The target was a putative restriction endonuclease domain-containing protein from Cyanophyceae.

Target sequence: MFAQSQLSNITIDEYLQLELKCDIRHEYIAGQVYAMAGASEAHDIISGNIYVRLRTHLRGSGCRVFSSDMKVKIKLLDIFYYPDISVTCDAQDIEKYFKTRPCLIVEVISPSTARIDRNEKLLNYRQLESLQEYLLVDQEKIKVEIYRKDDQGNWSVKTLGEGDVLNLVSVGLEMTMAEIYEDVEL

Starting minibinder sequence: SFRELINEIIEILIEILRELVREEERGRYSEAQERLIERLRRLIAELEEIKRNEAIIDYMDKLEEQ

Predicted structure:
Amino acid sequence: MFAQSQLSNITIDEYLQLELKCDIRHEYIAGQVYAMAGASEAHDIISGNIYVRLRTHLRGSGCRVFSSDMKVKIKLLDIFYYPDISVTCDAQDIEKYFKTRPCLIVEVISPSTARIDRNEKLLNYRQLESLQEYLLVDQEKIKVEIYRKDDQGNWSVKTLGEGDVLNLVSVGLEMTMAEIYEDVEL
Amino acid sequence: SFRELINEIIEILIEILRELVREEERGRYSEAQERLIERLRRLIAELEEIKRNEAIIDYMDKLEEQ
């Protein structure tokens, strides 16, 4: 799988056409494609818990909430990712097969992806001027990292654990760790 | 650390890239600038791939200690 996804020098148009036909999703990074692995039960439950609360909270607000089937494009870098959740509240974010102006991105991290999500993806997602918050949710323990951009454009991080309350200021939603990890065996 | 050095290089490259893209958006572009934009994107991606290789990072960190 990964060996076949290592074809280089694929154009954006070729990538988008390929993704319409593929059974497996691929991330795109400046001409290279990378096949994505499947998710665990814990990953799926956690993503679902967060998605439902966001969707319910933002119903009728003009904000749209997307699951892992929606691509996010980082135009500056010619990158396409499939975050577990993305939220856009910008009416000018009109593309049907990818979003370009999310205010919130959520990734549920696994041992195999944790370094990429904290290092290269964080750096790359920060290039989206619309992005206000980037949330990393650990699937193996009650731990959430929230990266937030302040009014001056500076990014900071806070780590949350059991008993803490997550405040997503970008969308005006509070969530407890119990809500995020509901029905997850840890 | 070597990872931190790569991060600093990537951030500089991104700032250069951002400036070139701003010039393109203003209609001030050339074939040479378009090729430079493409090269910068590929270089950033290659540096990110180097960061994924723990063996290389560990080796380079040992060299820095000398």

All structures and binding outcomes here were computed, and none was checked by experiment.

With E48I/K51W, both on binder helix 2, predicted binding improved greatly. E48 had pressed its negative charge against the target's E120, whereas I48 kept that contact without the repulsion and also reached the target's I29. K51 had only grazed the target's N119 and E120, while W51 lay against both and against L123. The binder's R52 also gained a salt bridge to the target's E27. Charge relief and broader packing probably helped, though neither swap was tested alone. Both were carried forward.

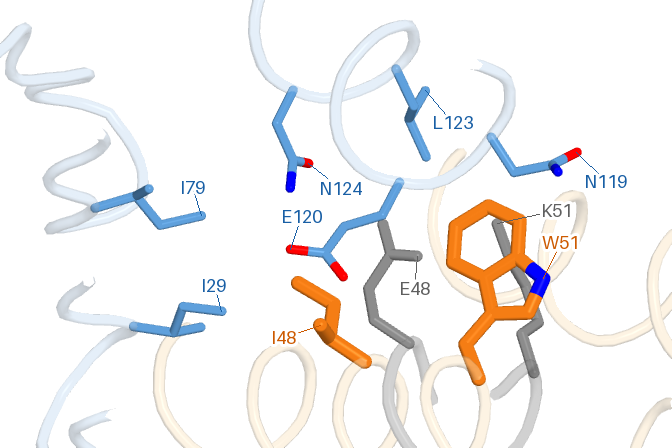
E48I/K51W near the target's I29, N119, E120 and L123, with old side chains in gray, new ones in orange and target residues in blue. Dashes in these pictures mark polar contacts in a single prediction; the description keeps to bonds found in a majority of the models.

R41H on binder helix 2 brought predicted binding down from the best design so far. Arginine had hydrogen-bonded to the target backbone at K75 and L76 and formed a salt bridge with D78. The shorter, mostly neutral histidine kept the L76 bond but lost the one to K75 and offered D78 only a hydrogen bond, which suggested that reach and charge mattered here.

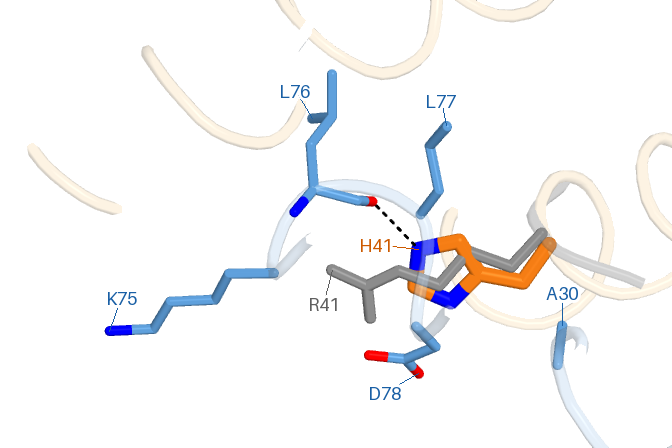
R41H beside the target's K75, L76, L77 and D78.

For the L17N variant, expected affinity fell sharply. L17, on binder helix 1, had rested against the target's L76, which asparagine scarcely reached. A polar amide was probably a poor substitute in a contact between two leucines.

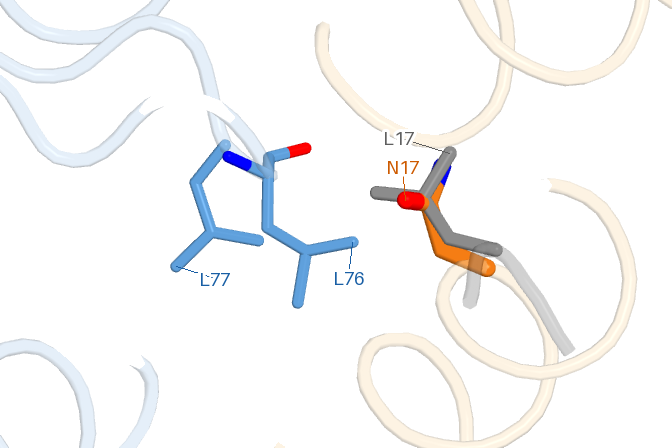
L17N with the target's L76 and L77.

The prediction for L17F was a large loss of binding. Phenylalanine touched the target's L77 as well as L76, but the binder's I10 and I14 lost contact with the target's L123, and R41 lost its bond to the target's K75 backbone. The bulkier ring may have disturbed the surrounding fit, so hydrophobicity alone seemed insufficient.

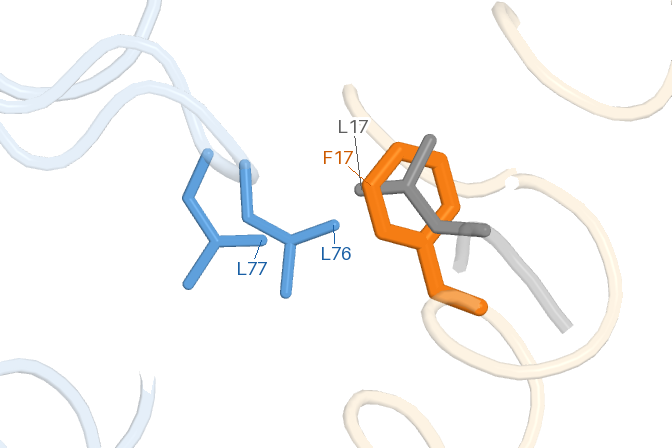
L17F with the target's L76 and L77.

Compared with the best design so far, the I10V/R18H variant ranked lower for predicted binding. On helix 1, V10 still met the target's L123, and H18 retained arginine's contact with the target's L76 and its hydrogen bond to Q127. These preserved contacts did not explain the decline, and neither swap could be singled out.

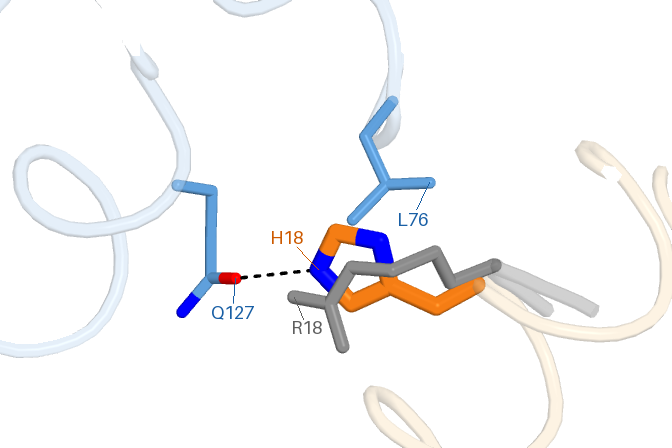
R18H with the target's L76 and Q127.

E49K amounted to an upgrade in modelled binding. On helix 2, glutamate had only brushed the target's Y34, whereas lysine settled against its Q32, which also gained a hydrogen bond from the binder's E46. The binder's W51 exchanged the target's E120 and L123 for R115. A positive charge may have suited a helix facing the target's acidic E27 and E120, although K49 formed no salt bridge. The swap joined E48I/K51W in the best design so far.

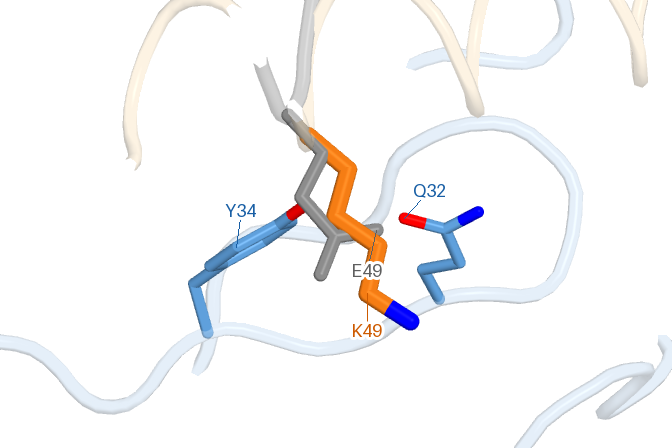
E49K near the target's Q32 and Y34.

With R41Y, predicted binding suffered badly. The variant could not be placed reliably on the target, so its contacts were unknown. Tyrosine lacked the charge and multiple hydrogen-bond donors with which arginine had engaged the target's D78 and nearby backbone, a plausible cause that agreed with R41H.

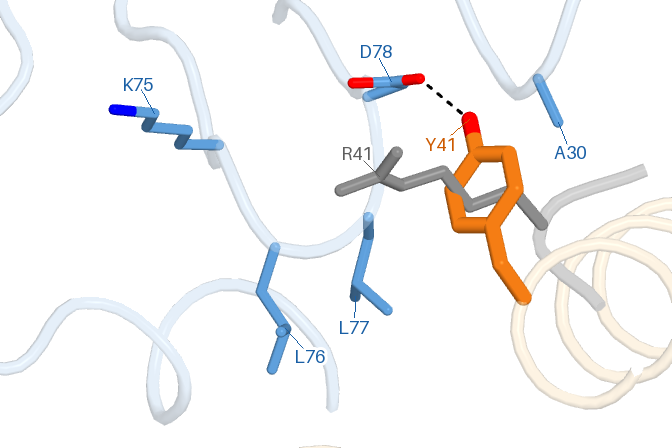
R41Y with the target's K75, L76, L77 and D78.

E65A on binder helix 3 left computed binding about level with the best design so far. Neither side chain made a lasting contact with the target, and the swap was not kept.

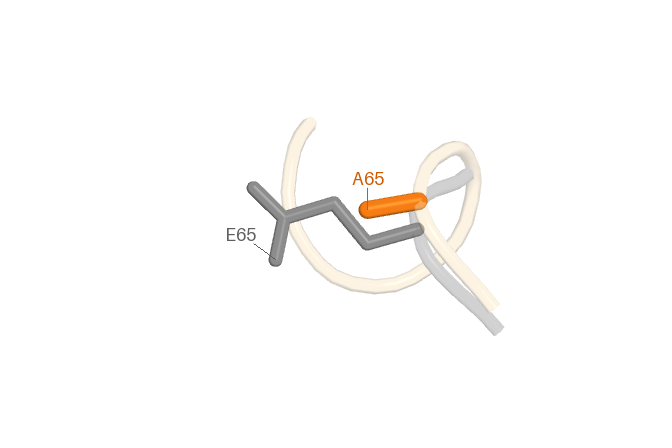
E65A, with no target residue near enough to draw.

For the N7F variant, expected affinity stayed roughly level. On helix 1, asparagine had hardly met the target's N119, while phenylalanine packed against both N119 and L123. The binder's I10 lost its own contact with L123, however, so one hydrophobic contact may simply have replaced another.

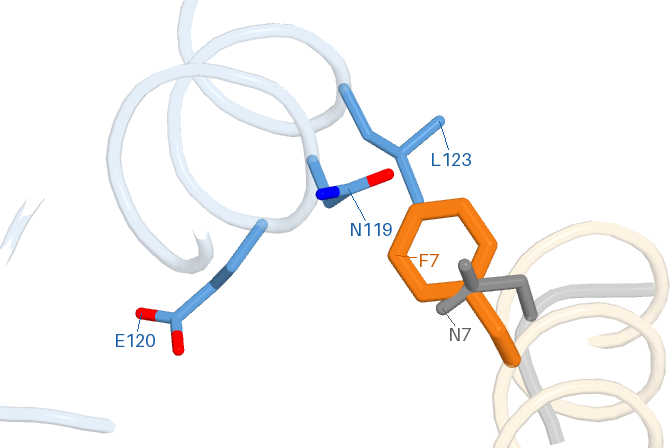
N7F near the target's N119, E120 and L123.

The prediction for N7F/A55I was essentially no change in binding. F7 spread across the target's N119, E120 and L123, and I55 on helix 3 reached the target's R115, where alanine had made no steady contact. Meanwhile R115 lost the binder's R3, and L123 again lost I10, possibly offsetting the additions.

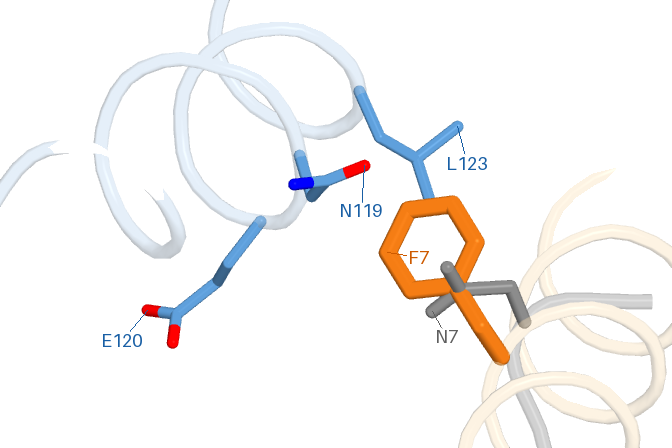
N7F in the N7F/A55I variant, with the target's N119, E120 and L123.

Set against the best design so far, the N7F/L63R variant ranked far lower for predicted binding. F7 touched the target's L123, while position 63 on helix 3 had no steady target partner before or after. The binder's R3, A45 and E46 lost their respective contacts with the target's R115, I29 and Q32. Since N7F alone had been neutral, L63R was the likelier cause, perhaps because a charge in place of leucine unsettled the binder's own packing.

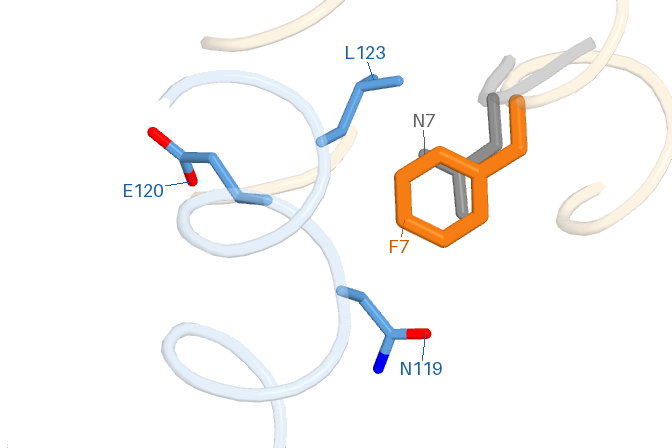
N7F in the N7F/L63R variant, with the target's N119, E120 and L123.

L17E/R52M was a severe downgrade in modelled binding, and no dependable bound structure emerged. One swap put a charge where leucine had met the target's L76. The other removed the helix 2 arginine that had formed salt bridges with the target's E27 and E120 and lain against Y34 and I116. Either or both could have been responsible.

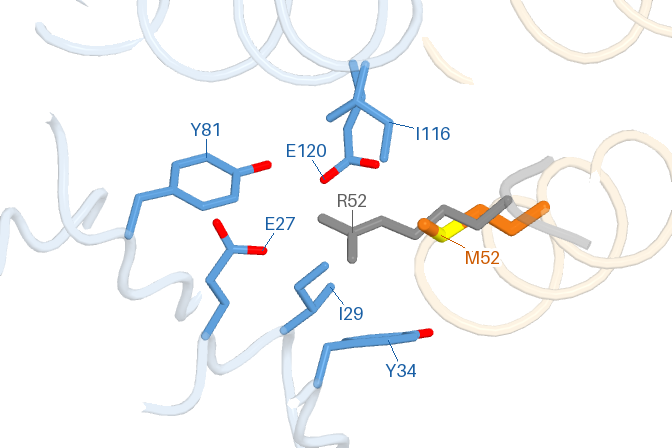
R52M, with the variant overlaid on the earlier design's pose, among the target's E27, Y34, I116 and E120.

With Y59D/E65A, predicted binding was largely unaffected. Both positions lay on helix 3, and neither held a steady contact with the target before or after the swaps.

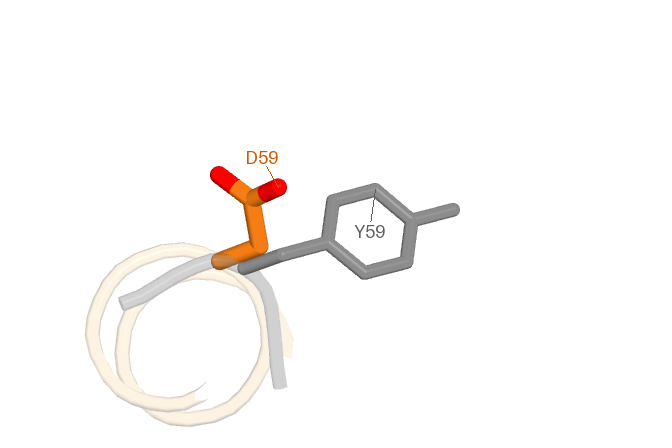
Y59D, with no target residue close enough to show.

N7F/I50L on the binder left computed binding about flat. F7 again covered the target's N119 and L123 while the binder's I10 lost L123. At position 50 on helix 2, neither isoleucine nor leucine consistently engaged the target.

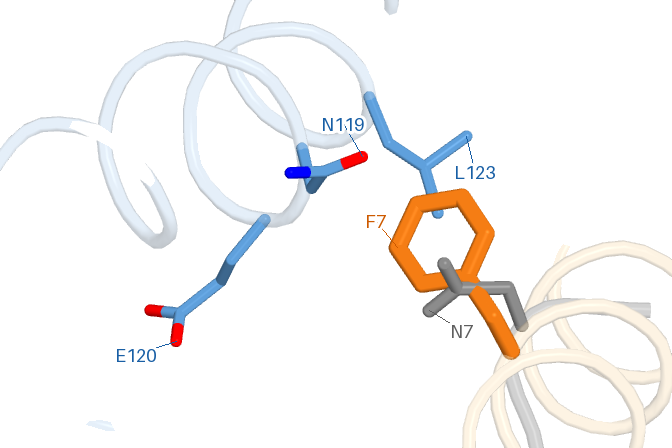
N7F in the N7F/I50L variant, with the target's N119, E120 and L123.

For the K49R/R52H variant, expected affinity fell steeply. R49 preserved lysine's contact with the target's Q32, but H52 lost both salt bridges and only skimmed the target's I29, I116 and E120. The neighbouring W51 also came away from the target's R115 and I116. The contacts pointed to the loss of R52 as the likelier cause, although no variant isolated it.

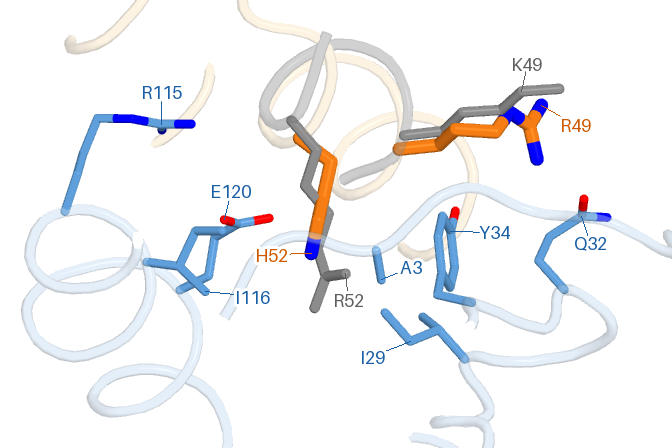
K49R/R52H near the target's I29, Q32, Y34, I116 and E120.

R3L/E54L proved roughly neutral for predicted binding. The target's R115 had faced a like charge in R3 on binder helix 1 and a salt-bridge partner in E54 on helix 3, and neither leucine held a target contact. Removing a repulsion and an attraction together may have balanced out, and the binder's D58 took over the salt bridge.

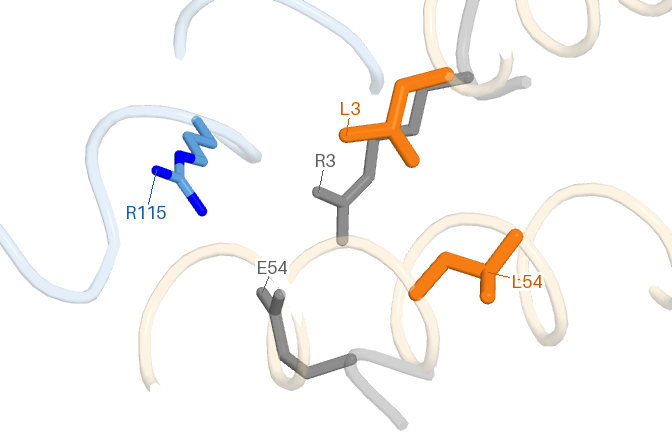
R3L/E54L with the target's R115.

Compared with the best design so far, the E24R variant ranked about equally for predicted binding. This helix 1 position had no steady target contact with either charge, which probably explained its tolerance.

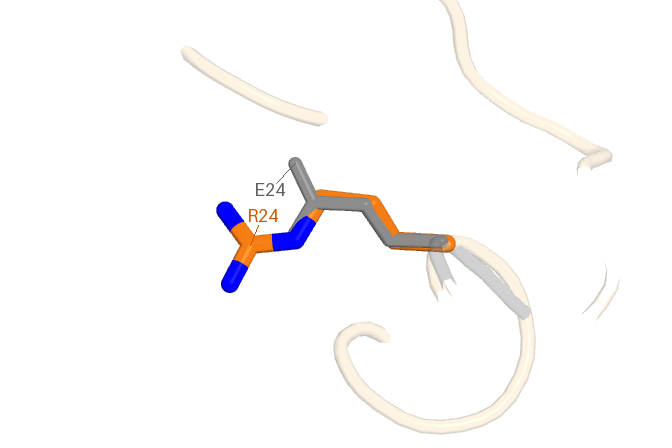
E24R, with no target residue within drawing range.

I48F was a downgrade in modelled binding. Phenylalanine kept isoleucine's contact with the target's E120 and reached N124, but gave up I29, while the binder's W51 lost the target's R115 and I116. The compact, branched isoleucine apparently fitted this site better than a large ring.

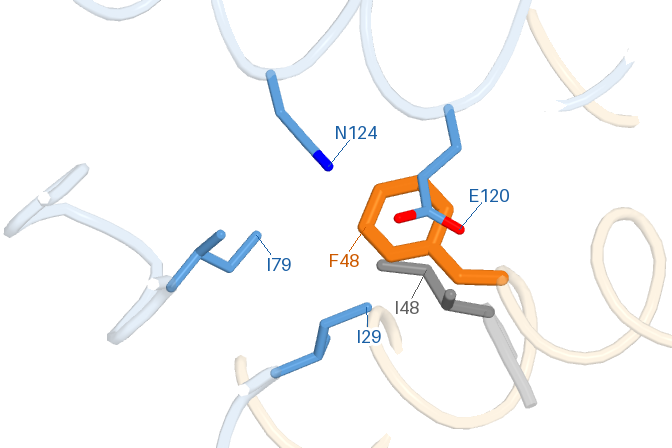
I48F among the target's I29, I79, E120 and N124.

The best design overall carried E48I/K51W/E49K. It was predicted to bind far better than the starting design, and its interface was modelled with confidence.

Final sequence: SFRELINEIIEILIEILRELVREEERGRYSEAQERLIERLRRLIAELIKIWRNEAIIDYMDKLEEQ

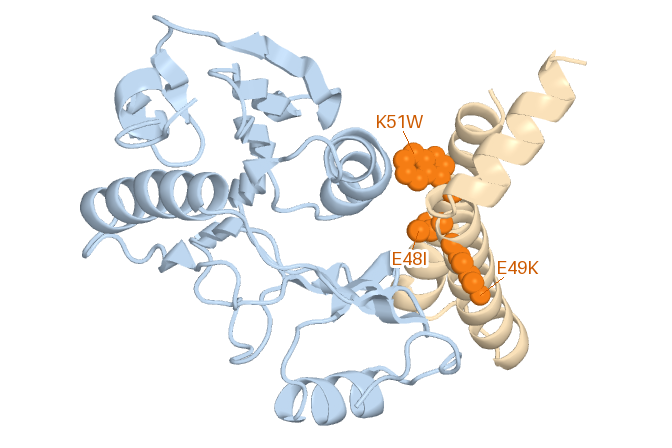
The whole final complex, with the target in pale blue, the binder in pale orange and side chains that differ from the start as orange spheres.

The predictions favored a binder that combined closely fitted hydrophobic side chains with long, positive ones. On helix 1, I10, I14, L17 and V21 covered the target's L76, L77 and L123, and R18 hydrogen-bonded to the target's Q127. Leucine at binder position 17 fared much better than either a polar amide or an aromatic ring. On helix 2, arginine was favored at 41, for the target's D78 and the backbone of K75 and L76, and probably at 52, for the target's E27 and E120. The preferred helix also carried isoleucine at 48 and tryptophan at 51, introduced as a pair, and lysine at 49 beside the target's Q32.

The models argued against replacing either of those helix 2 arginines or enlarging binder positions 17 and 48. Less directly, they disfavored an acid at 48 facing the target's E120, a charge in place of the binder's L63, and shortening the binder's I10 and R18 together. Extra packing from binder positions 7 and 55, and swaps at 24, 50, 59 and 65, brought no predicted advantage.